# A nanobody against a RovC-like DNA binding domain

The target is a Mesorhizobium protein annotated as a T6SS transcription factor with a RovC-like DNA binding domain, and the sequence used here may be just one domain of it.

Target sequence: MEDRLLQPAVVDEVPWAESLTAYDNEHFRIYLRLIDACADNAGEEEMAQAILGIDPAQEPARARKAVRSHLARAHWLVTSGYKELFSLKKTKRRRLL

The site is a mostly helical surface bordered by a loop, with a mix of greasy and charged side chains. The binder is a nanobody of 125 residues.

Starting nanobody: QVQLVESGGGSVQAGGSLRLSCAASGSFDNILIVGWFRQAPGKEREGVAALFISSRRTYYADSVKGRFTVSLDNAKNTVYLQMNSLKPEDTALYYCAALTTDSDDKSDDAFDVYWGQGTQVTVSA

Residues are numbered sequentially along each chain, with no antibody numbering scheme. Every structure and binding effect below, however plausible, is computed rather than measured. Each variant is built on the running best and compared with it, beginning with the starting nanobody.

## Along CDR3

On the matter of Asp105 to Arg, predicted binding is unaffected. The binder's aspartate only grazes the target's Arg93, and the arginine finds no lasting partner as the pose shifts. This charge seems to matter little, and the mutation is set aside.

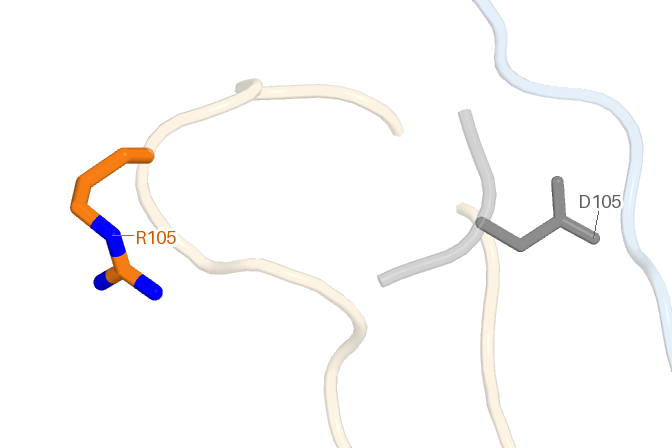
Asp105 to Arg, with the old binder laid onto the new pose, the old side chain gray and the new one orange; target residues, blue in these close-ups, are too distant to appear here. Throughout, dashed lines are the polar contacts of just the one model drawn; the text goes by what most predictions agree on, which may be fewer bonds.

When it comes to Asp112 to Asn, modelled binding stays where it was. The neutral amide gives up a salt bridge with the target's Arg93, and the binder moves, losing the hydrogen bond from its Ser54 to the target's Asp36. Neither link appears essential, but the mutation is not kept.

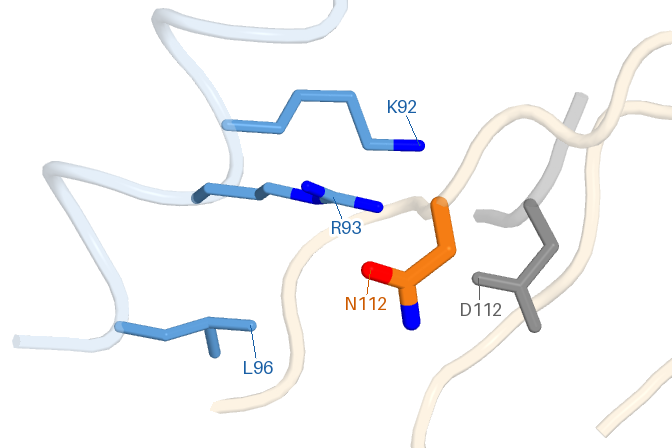
Asp112 to Asn, shown with the target's Lys92, Arg93 and Leu96.

According to the prediction, the Thr101 to Leu variant binds no differently from the running best. The threonine has no stable contact, whereas leucine rests against the target's Arg29. An added contact need not bring a gain, and Thr101 stays.

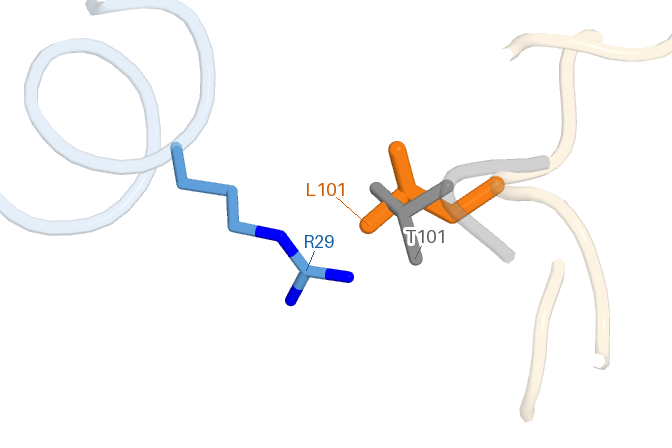
Thr101 to Leu, shown with the target's Arg29.

With Leu99 to Ala, computed binding is essentially unchanged. The binder's leucine lies against the target's Phe28, Leu85 and Phe86, while alanine reaches only Phe86 in a shifted pose. The contacts do not explain why this loss is tolerated. Leu99 remains.

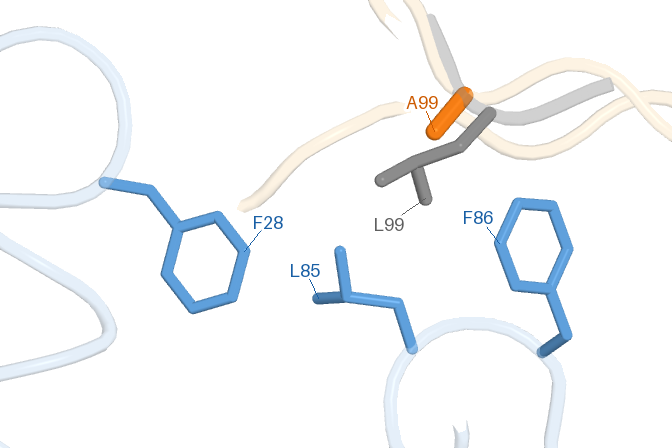
Leu99 to Ala, shown with the target's Phe28, Leu85 and Phe86.

## Between CDR2 and CDR3

When Ser54 to Leu, Leu99 to Gly and Asp112 to Phe come together, predicted binding gets worse. The original residues supply a hydrogen bond to the target's Asp36, hydrophobic contact around its Phe86 and a salt bridge to its Arg93. The variant cannot be placed reliably on the target, and no single mutation can take the blame. All three are dropped.

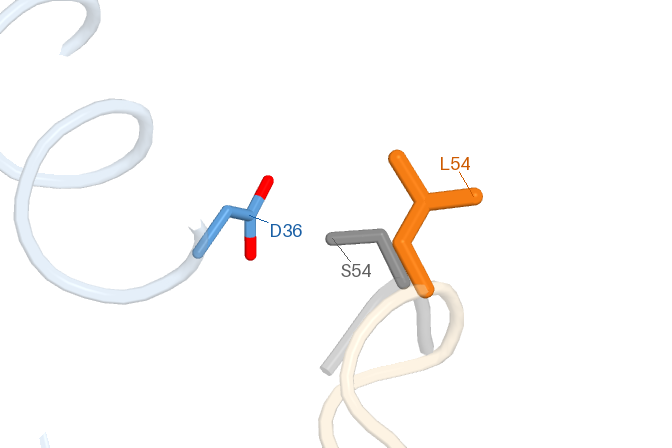
Ser54 to Leu, with the variant laid onto the earlier design's pose beside the target's Asp36.

The variant combining Asp104 to Tyr, Phe111 to Trp and Tyr114 to Glu is predicted to bind much like the running best. Binder positions 104 and 114 make no consistent contact before or after. As the pose changes, the larger ring at 111 trades the target's Phe28 for Leu85 and Leu88, perhaps an even exchange of greasy surfaces. None is carried forward.

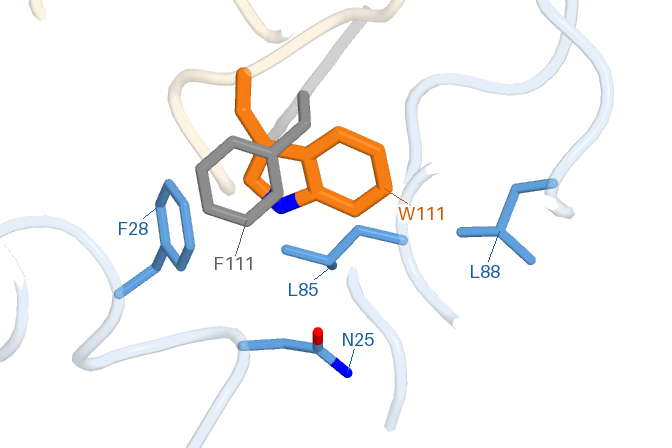
Phe111 to Trp, shown with the target's Asn25, Phe28, Leu85 and Leu88.

As for Ser55 to Thr, modelled binding is unaffected. The serine skims the target's Ile35, Asp36 and Ala39, and threonine, with its extra methyl, sits more firmly against Ile35 and Asp36. The binder also moves and loses its Ser54 hydrogen bond, which may offset the closer fit. Ser55 stays.

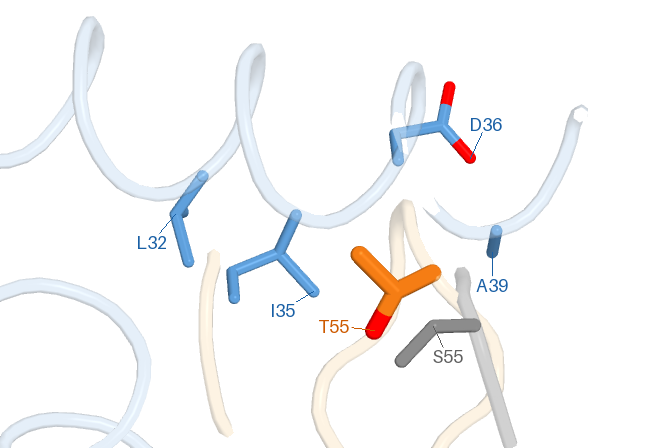
Ser55 to Thr, shown with the target's Leu32, Ile35, Asp36 and Ala39.

When it comes to Ser54 to Phe, predicted binding gets worse. The hydroxyl that bonds to the target's Asp36 is gone, and no dependable pose emerges. Other variants lose that bond without penalty, so the likelier problem is a bulky, greasy group beside a carboxylate. That would also fit the earlier variant carrying leucine here. Ser54 is retained.

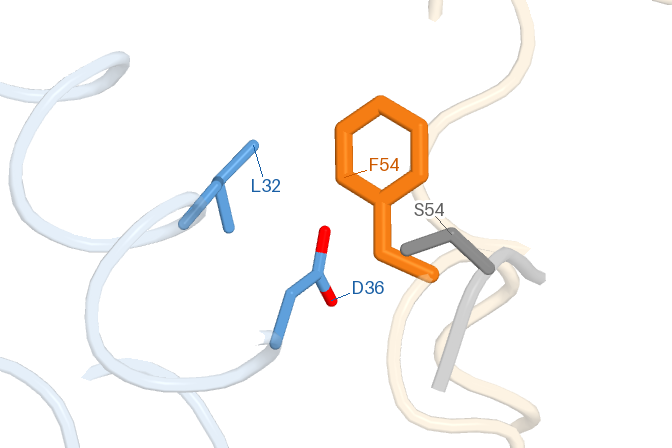
Ser54 to Phe, with the variant laid onto the earlier design's pose beside the target's Leu32 and Asp36.

According to the prediction, the Ser103 to Thr variant binds about as well as the running best. The pose moves, but neither side chain holds on to the target, so the added methyl probably has little to act on. It is not kept.

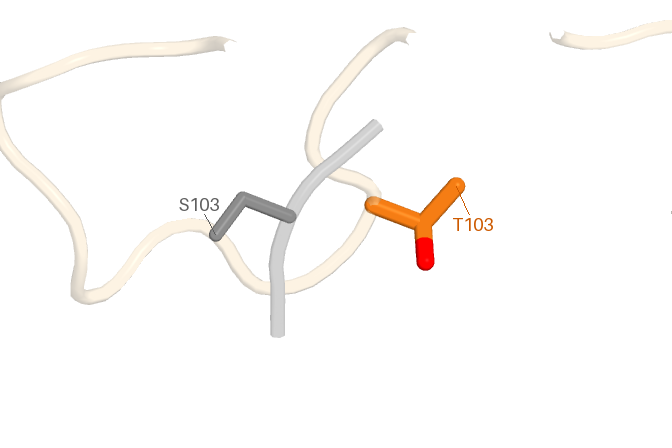
Ser103 to Thr, with the old binder laid onto the new pose and no target residue near enough to draw.

## Around the CDR2 face

On the matter of Tyr59 to Arg, computed binding is unchanged. The binder's tyrosine leans on the target's Thr79, and arginine reaches both Thr79 and Tyr82 in an altered pose. One large side chain seems to serve as well as the other, and the running best stands.

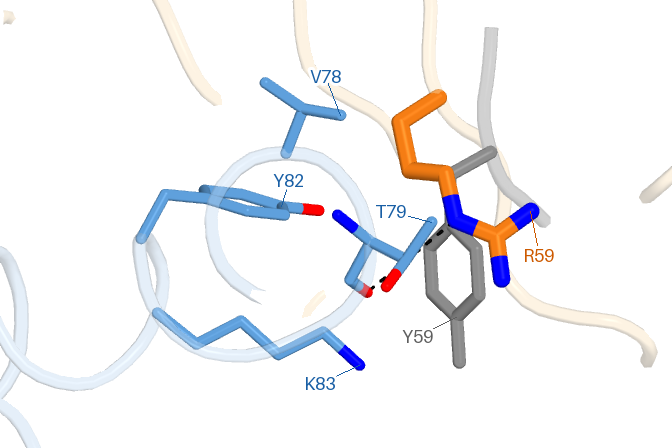
Tyr59 to Arg, shown with the target's Val78, Thr79, Tyr82 and Lys83.

With Ser55 to Pro, Ala98 to Ser and Asp112 to Asn together, predicted binding stays where it was. Proline presses on the target's Leu32 and Asp36, where serine made only light contact, and position 98 still just brushes the target's Phe86. Asn112 exchanges the Arg93 salt bridge for a faint touch on the target's Arg95, while the pose shifts and the binder's Ser54 hydrogen bond disappears. Gains and losses may cancel, and the set is left behind.

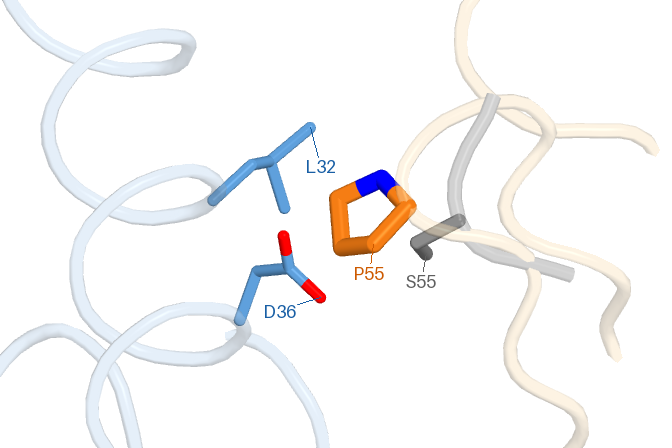
Ser55 to Pro, with the old binder laid onto the new pose beside the target's Leu32 and Asp36.

The Tyr59 to Thr variant is predicted to bind better than the running best. Contact at this position moves from the target's Thr79 to Tyr82, and the repositioned binder brings its Phe111 against the target's Lys89. Arginine also reached Tyr82 without benefit, so the advantage may lie in a shorter side chain that lets the surfaces settle together. This becomes the running best.

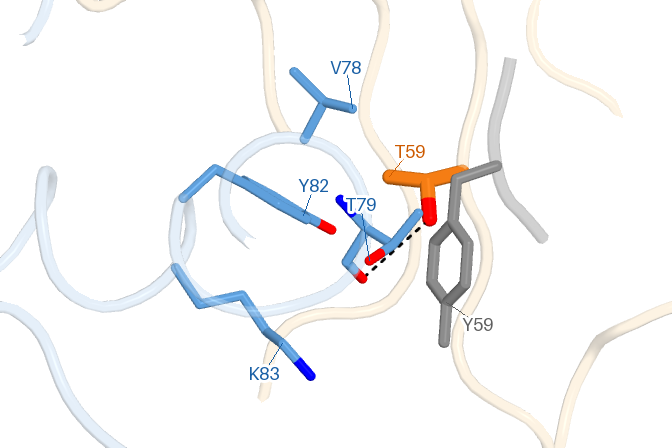
Tyr59 to Thr, shown with the target's Val78, Thr79, Tyr82 and Lys83.

As for Gly35 to Ser, Thr59 to Ser and Asp102 to Glu in combination, modelled binding improves. The binder's Ser35 rests on the target's Phe86, which glycine only grazed, and Ser59 keeps the contact with the target's Tyr82. Glu102 just reaches the target's Arg29, where the shorter aspartate had no steady partner.

The pose adjusts, adding a backbone hydrogen bond from the binder's Ser55 to the target's Asp36 and parting its Phe111 from the target's Lys89. A snugger fit may be responsible, though the credit cannot be divided. All three mutations join the running best.

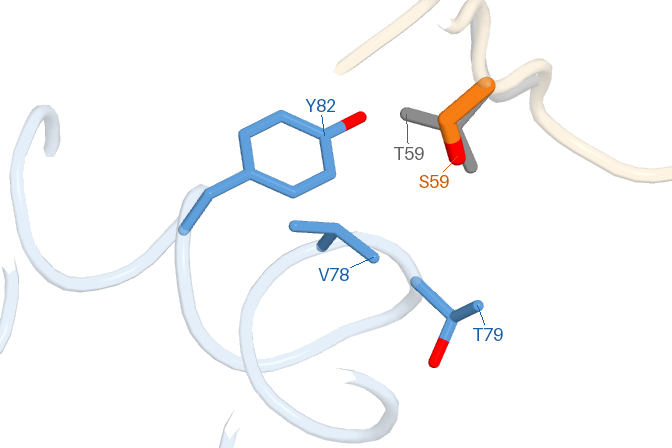
Thr59 to Ser, shown with the target's Val78, Thr79 and Tyr82.

## Across the helical surface

When it comes to Thr101 to Ser, predicted binding gets better. In the current background, both residues only skim the target's Arg29, so the contacts offer no explanation for the benefit of removing a methyl. Ser101 is carried forward.

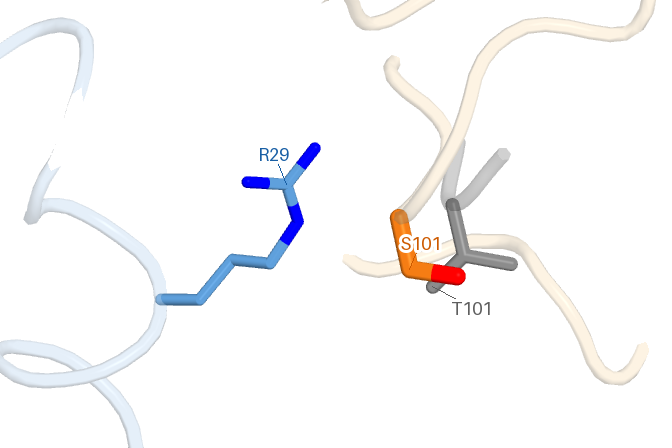
Thr101 to Ser, shown with the target's Arg29.

According to the prediction, the Phe52 to Pro variant binds far worse than the running best. The binder's phenyl ring spans the target's Leu32, Val78 and Tyr82, whereas proline touches only Val78. The pose changes, the binder's Ile33 leaves the target's Phe86, and its Ser54 and Ser55 lose their hydrogen bonds to Asp36. The ring probably anchors CDR2, and proline may also distort the backbone. Phe52 stays.

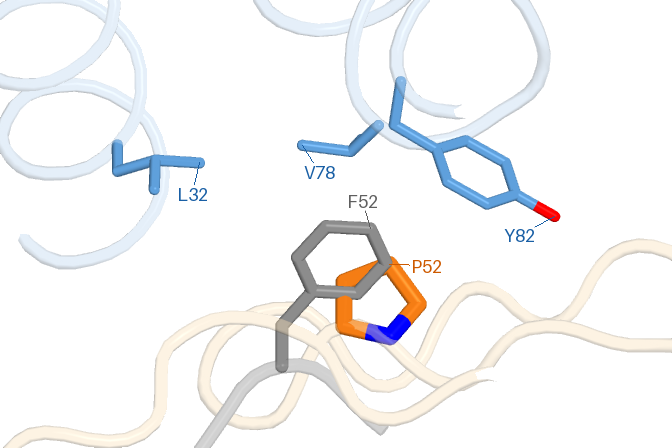
Phe52 to Pro, shown with the target's Leu32, Val78 and Tyr82.

On the matter of Ser107 to Gly, computed binding suffers badly. Neither residue has a lasting target contact, yet the pose shifts. The binder's Ala110 loses a backbone hydrogen bond to the target's Arg29, and its Phe111 leaves the target's Leu85. A new salt bridge from the binder's Asp109 to Arg29 does not make up the difference. Glycine's flexibility may unsettle CDR3, and the mutation is discarded.

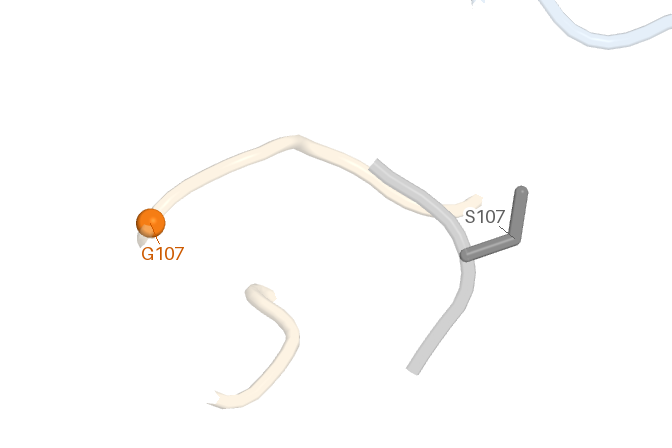
Ser107 to Gly, with the old binder laid onto the new pose and no target residue near enough to draw.

## The whole interface

The best design overall carries Gly35 to Ser, Tyr59 to Ser, Thr101 to Ser and Asp102 to Glu. It is predicted to bind far better than the starting nanobody, and its interface is modelled with confidence.

Final nanobody: QVQLVESGGGSVQAGGSLRLSCAASGSFDNILIVSWFRQAPGKEREGVAALFISSRRTSYADSVKGRFTVSLDNAKNTVYLQMNSLKPEDTALYYCAALTSESDDKSDDAFDVYWGQGTQVTVSA

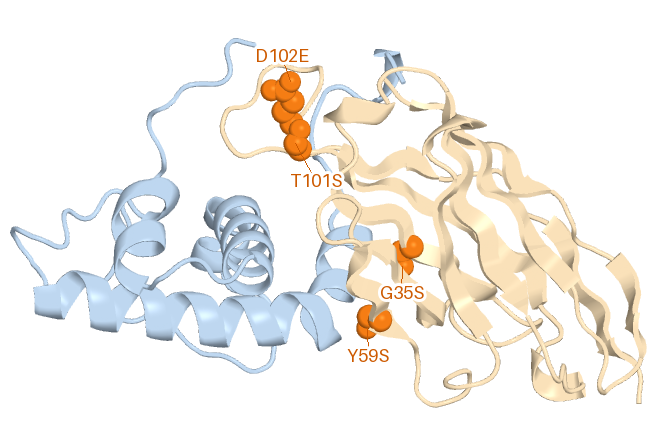
The final complex, with the target pale blue, the binder pale orange and the side chains that differ from the start as orange spheres.

The predictions favor a binder that covers this target's hydrophobic residues. The target's Phe86 is surrounded by the binder's Ile33, Ser35, Phe37, Ala97, Leu99, Val113 and Trp115. The binder's Leu32, Leu99 and Phe111 cover the target's Phe28, with Phe111 extending to Leu85 and Leu88. An aromatic ring at binder position 52 bridges the target's Leu32, Val78 and Tyr82.

Around that core, the models prefer small polar side chains. The binder's Ser54 and the backbone of Ser55 hydrogen bond to the target's Asp36, while its Ser59 lies against the target's Tyr82 and bonds to the backbone of Thr79. Serine is also favored at 101. Charge pairing looks less decisive: the binder's Asp112 ends up with the target's Lys90, but neutralizing it earlier made no predicted difference.

The changes to avoid, on these predictions, are greasy bulk at 54, proline in place of the ring at 52, and glycine at 107, where serine seems to support CDR3 without any steady contact of its own.